# Mutating a minibinder against MPN domain-containing protein

The target is MPN domain-containing protein: MTYACSAATIGRLSEDIFAHARACHPQECCGLVILTPDDCQYRPCINTSPEPHRHFLITPEDYLSASAAGTIIALVHSHPDGPPELSPADKAAMRHSACSWWLVCGDSIYRFGDENELT

The starting minibinder is: SRQEEAFRRRLRAARSPQAVFYLGAHAYNSLLRELRRARGDPRRRREVADRGERMFRALLEALAGTPEEDNAREIVRDFREAVRAQ

Modelled complex:
Amino acid sequence: MTYACSAATIGRLSEDIFAHARACHPQECCGLVILTPDDCQYRPCINTSPEPHRHFLITPEDYLSASAAGTIIALVHSHPDGPPELSPADKAAMRHSACSWWLVCGDSIYRFGDENELT
Amino acid sequence: SRQEEAFRRRLRAARSPQAVFYLGAHAYNSLLRELRRARGDPRRRREVADRGERMFRALLEALAGTPEEDNAREIVRDFREAVRAQ
């Protein structure tokens, strides 16, 4: 799939993502980046993990809602205190996803793979 | 069971193979937590394993012939290994 977002849109996505990560701190934030015919949007999701300081879990309902609104191109979560690396659980889940995974750690967003990569 | 019915309803609501696959991954993580909590309880572990097998059969049917089919098979293999490994 080929999707284009302007540099201004990417900048705005990053601001929304960092704001969400700060709002969730010290818990992991999670959310989805979707592409609509007109724009890319960050949709913040509720982290329902039983251990939200170290893990995240996007509800089926949040995922289905985002999927209905556009094409999901990235899954986002944060490590408030952890390293800029995907956990083994994240790698297993990403191995089976059709989208990029973006990890917020500190002041940076680290982007991982596509549908066919584990990192 | 109520978990199975919710899962099948969600599969029907999904509008893409990507969404169907995510639902499978979400269920997989929930079932793994159930298996861990059922350590030392063979009857409960069998119930979780049987329910997971039924849910993942529905997942495979939903993803048959799609780009996500092989990924769904890998989830099923990982689940079966988790059942054996405890």
């Amino acid at each position: 799939m080929t999707y284009a977002c302007s540099a201004a849109t990417i900048g705005r996505l990053s601001e929304d993502i960092f704001a969400h990560a700060r709002a969730c701190h010290p818990q992991e934030c999670c959310g989805l980046v979707i592409l609509t015919p007109d724009d890319c949007q960050y949709r913040p999701c509720i982290n329902t993990s039983p251990e939200p300081h170290r893990h995240f879990l996007i509800t089926p309902e949040d995922y289905l809602s985002a999927s209905a609104a556009g094409t999901i191109i990235a899954l986002v979560h944060s490590h408030p205190d952890g390293p800029p690396e995907l956990s083994p659980a994240d790698k297993a889940a990403m191995r089976h996803s059709a989208c990029s995974w973006w990890l917020v750690c500190g002041d940076s967003i680290y982007r991982f793979g596509d549908e066919n990569e584990l990192t | 069971s109520r978990q199975e019915e919710a899962f099948r309803r969600r599969l029907r609501a999904a509008r893409s193979p990507q969404a169907v696959f995510y639902l499978g991954a979400h269920a997989y993580n929930s079932l793994l937590r159930e298996l861990r909590r059922a350590r030392g309880d063979p009857r409960r572990r069998r119930e979780v394993a049987d329910r997971g097998e039924r849910m993942f059969r529905a997942l495979l049917e939903a993803l048959a012939g799609t780009p996500e089919e092989d990924n769904a098979r890998e989830i099923v293999r990982d689940f079966r290994e988790a059942v054996r490994a405890q």

Every structure and every effect described here comes from a computer prediction of the interface, not from measurement.

## Q18→M

What happens when Q18, in the binder's second helix, becomes methionine? The mutant ranks far lower than the parent, the best design so far, which is replaced only when a mutant outranks it. Q18 hydrogen bonds to the backbone of target I72. Methionine has a similar length but no amide, so losing a polar anchor is the likely cost.

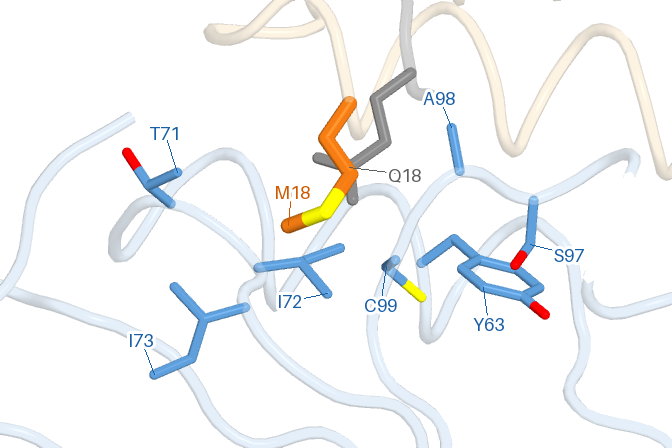
Q18→M near target I72 and A98, with the old side chain gray, the new one orange and target residues blue. Here and below, any dashes link polar atoms that lie close in one sampled model; the text counts only contacts that most of the models share.

## R10→I, L23→P, N71→E and E74→M

How does the binder fare with R10→I, L23→P, N71→E and E74→M together? They are predicted to diminish binding greatly. In the parent, R10 and L23 rest against target P60 and L64, N71 meets target H96, and R10 and E74 form salt bridges with target E61 and R95, respectively. Neither bridge can survive, and proline may distort the second helix, but the blame cannot be divided.

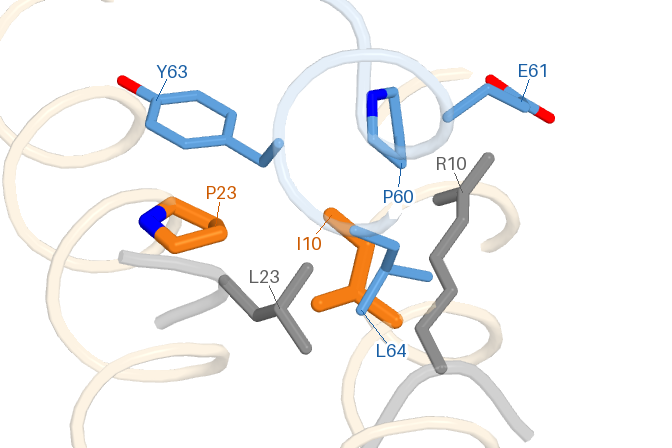
R10→I and L23→P beside target P60, E61, Y63 and L64.

## L23→M, R33→M, E68→Q and D78→K

What about L23→M, R33→M, E68→Q and D78→K? This mutant ranks lower, and its position on the target is uncertain. The parent's R33 and E68 only graze the target, whereas L23 sits on target P60 and L64, and D78 pairs with target R95. A lysine could repel that arginine, though any of the four mutations may contribute.

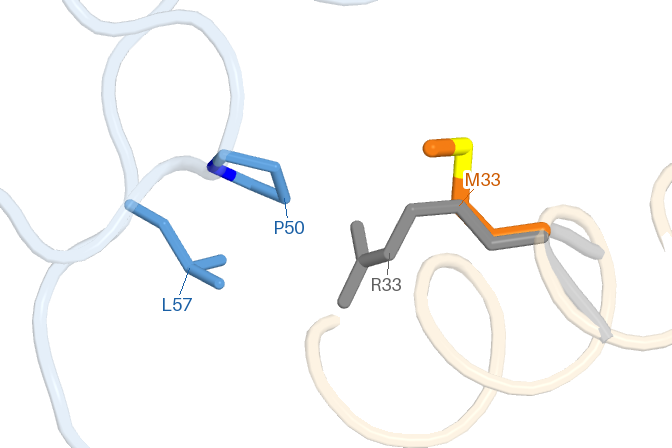
R33→M laid onto the parent's pose, near target P50 and L57.

## R10→A, Q18→Y, Y22→H and E74→R

Where do R10→A, Q18→Y, Y22→H and E74→R leave the design? It ranks far below the parent. Binder Q18 and Y22 hydrogen bond to the target backbone at I72 and I58, and side chains of different reach may miss those partners. The mutant also gives up R10's salt bridge to target E61 and puts a positive charge where E74 pairs with target R95.

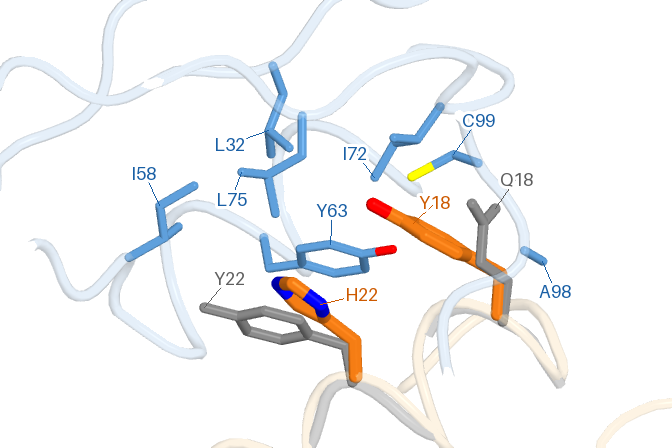
Q18→Y and Y22→H laid onto the parent's pose, among target I58, Y63 and I72.

## Y22→F, N71→Y, E74→D and I75→F

What follows from combining Y22→F, N71→Y, E74→D and I75→F? Predicted binding diminishes. Phenylalanine keeps the ring with which binder Y22 meets target Y63, but lacks the hydroxyl that reaches the target's I58 backbone. The other three positions surround target H96, where two added rings might be awkward to fit. Neither explanation is tested separately.

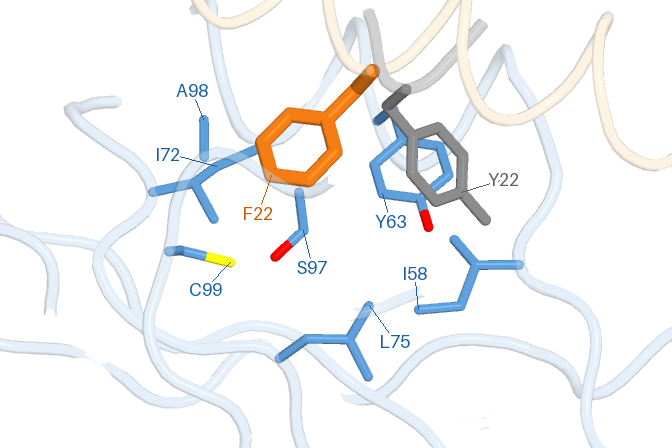
Y22→F with target I58, Y63, I72 and L75.

## F21→Y

Does adding one hydroxyl, through F21→Y, matter? It does: the mutant ranks lower. Binder F21 lies against target H96 and S97, and a hydroxyl there might lose water without finding a partner. With no reliable model of the mutant complex, that remains a guess.

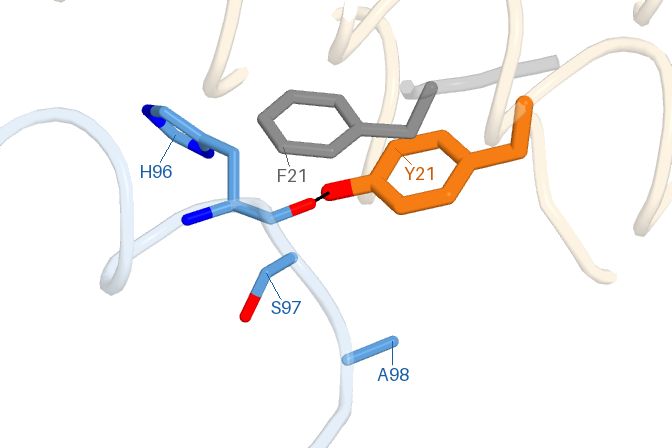
F21→Y beside target H96, S97 and A98.

## H26→S

How does H26→S, further along the second helix, turn out? It is predicted to diminish binding sharply. The binder's histidine ring covers target L57 and P60, both nonpolar. Serine is small and polar, and probably leaves that patch exposed.

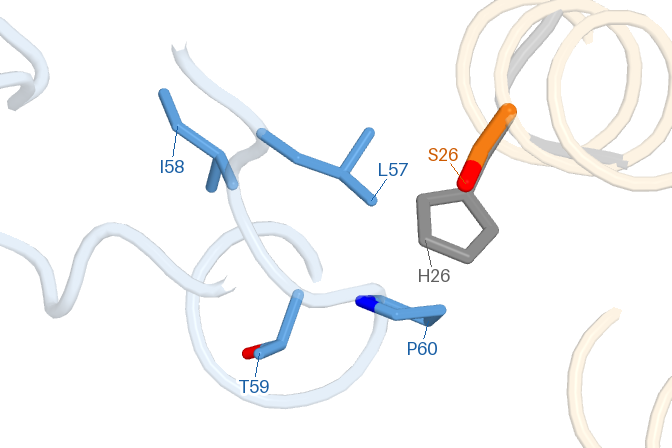
H26→S laid onto the parent's pose, along target L57, I58, T59 and P60.

## N71→D

What does N71→D do in the fourth helix? The design ranks lower with it. Binder N71 rests on target H96. Aspartate has almost the same shape, but carries a negative charge and cannot donate a side-chain hydrogen bond, which suggests that this spot prefers a neutral amide.

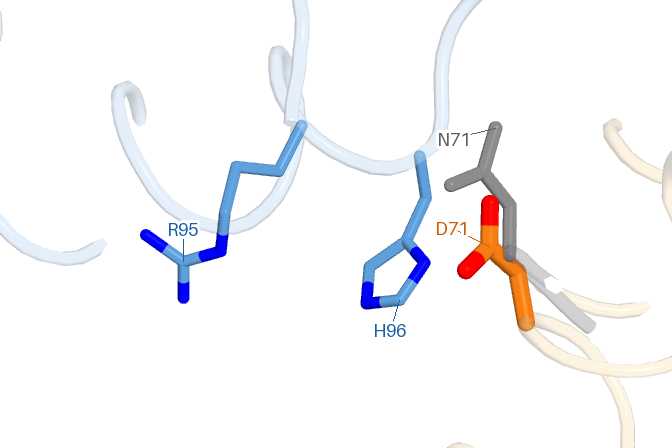
N71→D next to target R95 and H96.

## Y22→V

What if Y22→V exchanges a ring for a branched side chain? The result ranks far lower. Binder Y22 does two jobs, leaning on target Y63 and hydrogen bonding to the backbone of target I58. Valine cannot make that bond, is probably too short for the packing, and is less at home in a helix.

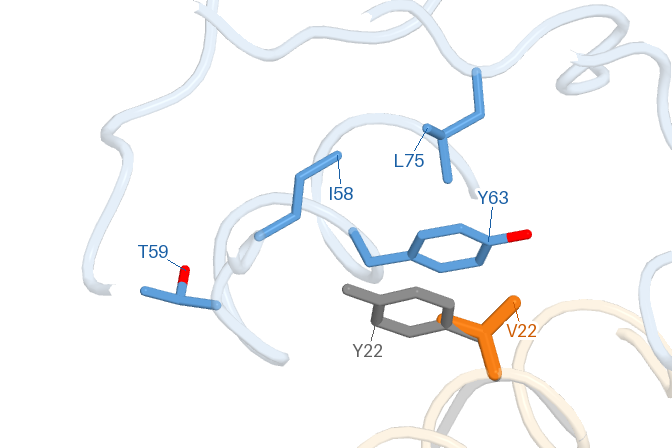
Y22→V laid onto the parent's pose, with target I58, T59, Y63 and L75.

## A19→W

How does the interface respond to A19→W? Binding is predicted to diminish steeply. The methyl group of binder A19 already reaches target Y63, so the helices sit close together here. Tryptophan likely needs more room than the gap offers.

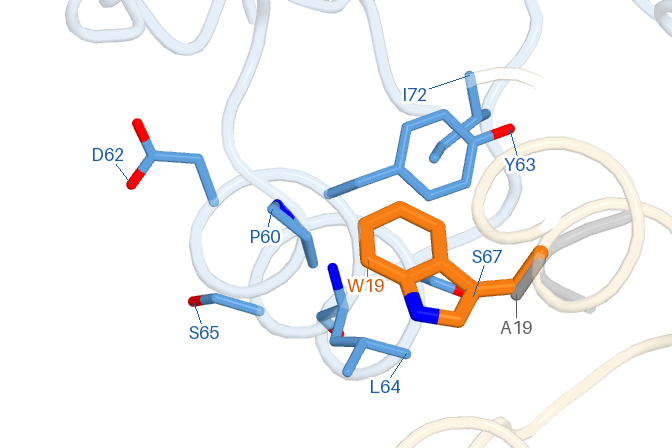
A19→W laid onto the parent's pose, near target Y63, L64 and S67.

## R15→G

What comes of R15→G, in the loop before the second helix? This mutant ranks lower. Binder R15 only brushes target A68, so its contacts do not explain the result. Glycine may loosen the loop that positions the helix.

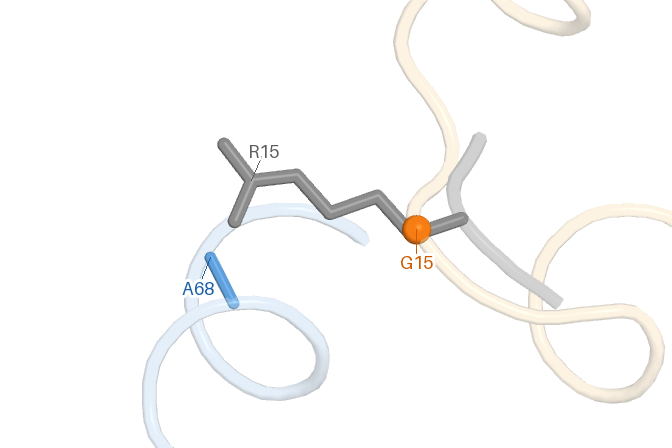
R15→G near target A68.

## N29→K

What is the effect of N29→K, in the second helix? It is predicted to boost binding greatly, and the mutant becomes the parent. Binder N29 has no consistent partner, and the lysine only skims target L57, so the contacts leave this large gain unexplained. Lysine favors helices more than asparagine does, and may steady the helix that holds much of the interface.

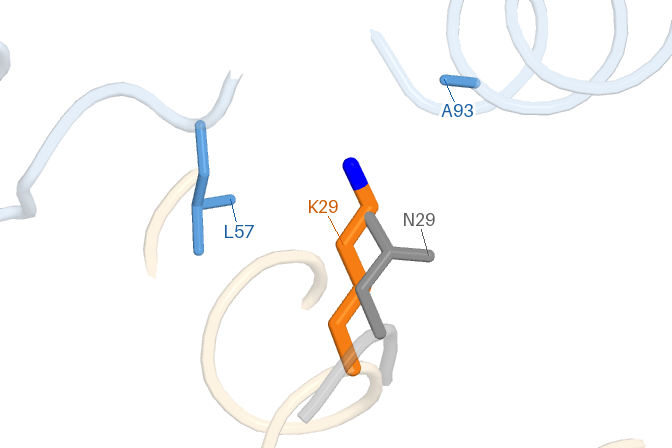
N29→K with target L57 and A93.

## Y22→N, H26→S, I75→T and D78→V

With K29 in place, how do Y22→N, H26→S, I75→T and D78→V perform? The combination ranks far lower. Binder I75 and D78 have no persistent target contacts in this parent, while Y22 and H26 engage target L57, I58, P60 and Y63 between them. Removing both rings is a plausible cause, since H26→S alone is costly in the starting design.

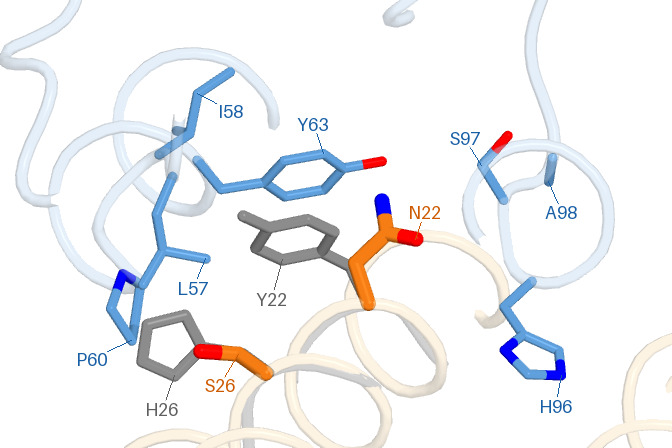
Y22→N and H26→S laid onto the parent's pose, beside target L57, I58, P60 and Y63.

## A19→V, F21→L, L23→S and H26→F

What happens when the second helix takes A19→V, F21→L, L23→S and H26→F? Predicted binding diminishes by a wide margin. Valine may crowd target Y63, serine offers little to target P60 and L64, and phenylalanine changes the ring over target L57 and P60. Binder F21 has no stable contact to lose in this parent. No single culprit can be identified.

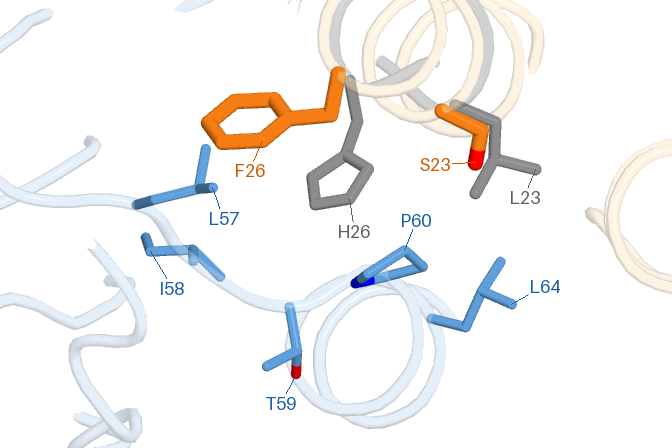
H26→F and L23→S laid onto the parent's pose, with target L57, P60 and L64.

## E68→Y

How does E68→Y, in the fourth helix, compare with the parent? It ranks far lower. Binder E68 makes only glancing contact with target A98, too little to account for the drop. The ring may obstruct docking, or the helix may miss an acidic residue near its start.

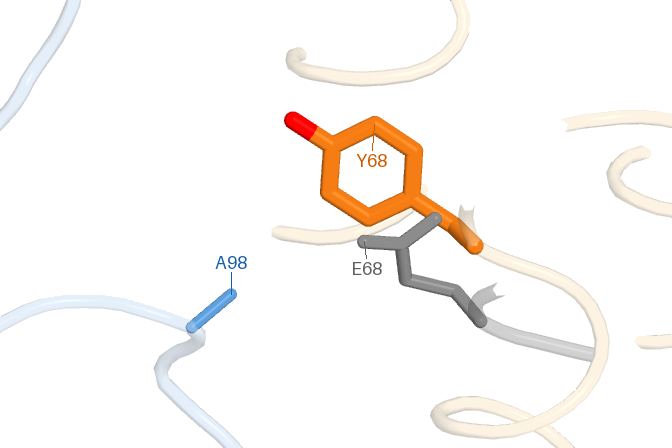
E68→Y near target A98.

## R10→Y, F21→A, H26→Y and S30→E

What do R10→Y, F21→A, H26→Y and S30→E do together? They are predicted to boost binding, and all four pass into the parent.

Binder Y10 keeps R10's packing against target P60 and L64, and replaces the salt bridge to target E61 with packing and a hydrogen bond. Binder Y26 covers target L57 and P60 as histidine did, with a larger ring. A21 lightly touches target H96, while E30, like the serine before it, has no regular partner.

Elsewhere, binder A25 settles against target H96 and binder E74 gains a salt bridge to target R95. Trimming position 21 may let this side sit closer, but the credit belongs to the set.

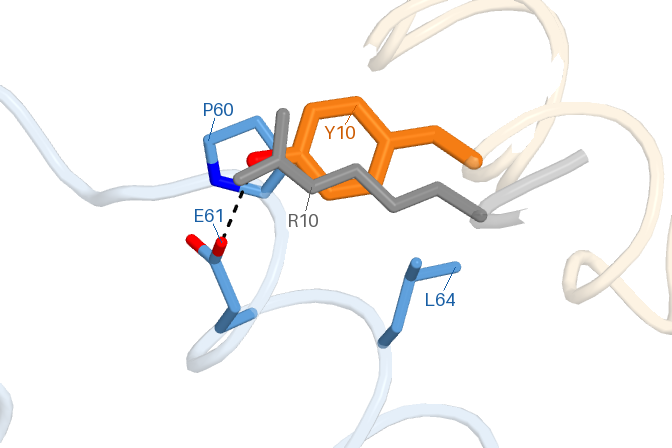
R10→Y beside target P60, E61 and L64.

## A14→W

What does A14→W do in the loop after the first helix? The mutant ranks far lower. Where alanine scarcely reaches target L64, tryptophan presses on both P60 and L64, and the binder shifts. Binder Y28 now meets target A92, and K29 pairs with target D90. However, binder Y10 and L23 both leave target L64, and Q18 loses its bond to the target's I72 backbone. The new contacts apparently do not repay the displacement.

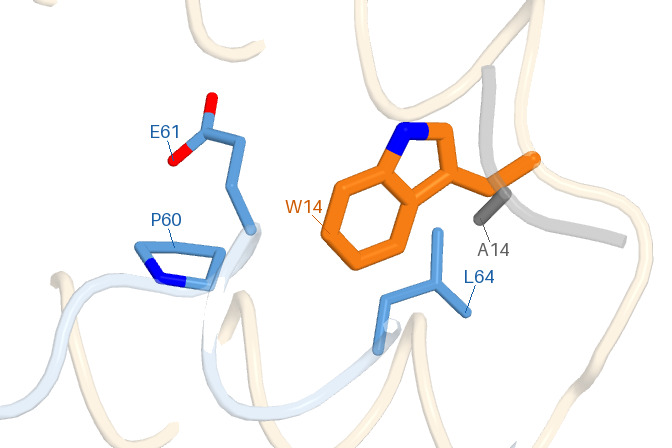
A14→W with target P60, E61 and L64, the parent laid onto the mutant's pose.

## Y10→A

How does Y10→A, in the first helix, affect the design? It is predicted to boost binding, and is carried forward. Tyrosine's packing against target P60, E61 and L64 and its hydrogen bond to E61 give way to a faint touch on L64.

Other contacts rearrange. Binder N71 moves its hydrogen bond from the backbone of target H96 to that of R95, and its packing from H96 to A98. Binder Q18 lets go of target I72 and bonds to the backbone of target A98. The smaller residue may free the binder to seat itself better, though the local contacts alone do not explain the gain.

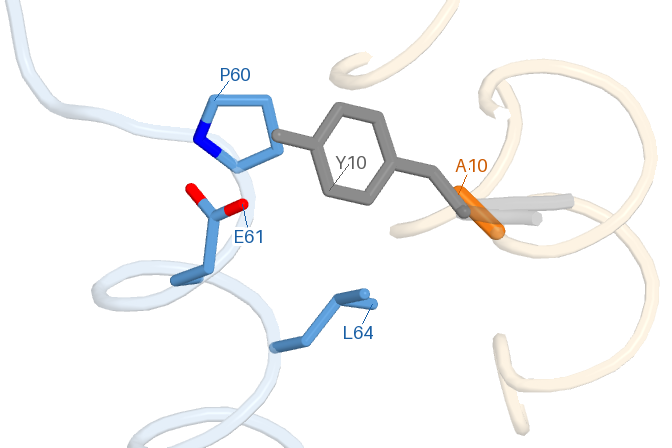
Y10→A beside target P60, E61 and L64.

## The resulting design

The Y10→A mutant is the best overall and ranks far higher than the starting design, from which it differs by R10→A, F21→A, H26→Y, N29→K and S30→E.

Its sequence is: SRQEEAFRRALRAARSPQAVAYLGAYAYKELLRELRRARGDPRRRREVADRGERMFRALLEALAGTPEEDNAREIVRDFREAVRAQ

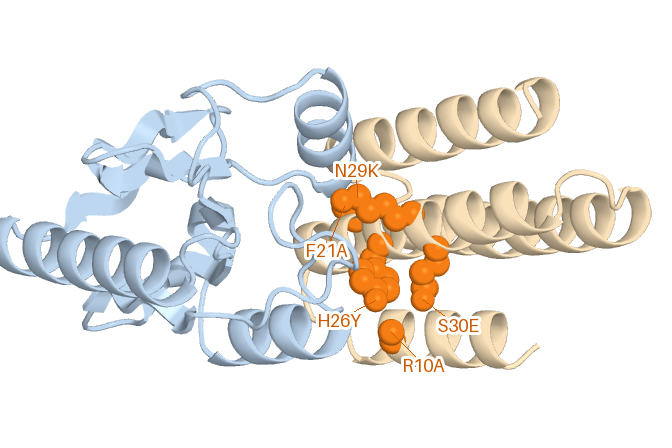
The whole final complex, with the target pale blue, the binder pale orange and the side chains that differ from the start as orange spheres.

## What this target wants from a binder

The predictions favor a second helix that covers the target's nonpolar surface from L57 to L64. On the binder, that means a small A19 against target Y63, a hydrophobic L23 on target P60 and L64, and a ring at position 26, where tyrosine spans target L57 through P60. Polar groups fasten this helix to the target backbone: Y22 bonds to I58, and Q18 to I72 or, in the best design, A98.

Around target H96, the favored binder packs A25, Y28 and I75 and adds a hydrogen bond from D78. A neutral N71 and an acidic E74 engage the backbone and side chain of target R95, respectively. At the margins, the predictions prefer lysine to asparagine at binder position 29 and alanine to tyrosine at 10, although both make little contact. A21, Y26 and E30 are supported only as part of a group.

The predictions argue against shrinking binder positions 22 or 26, removing the amides at 18 or 71, putting glycine at 15, and placing tryptophan at 14 or 19 or tyrosine at 21 or 68. Extra contact at one position is a poor guide by itself, since the predictions appear to reward how well the whole binder sits.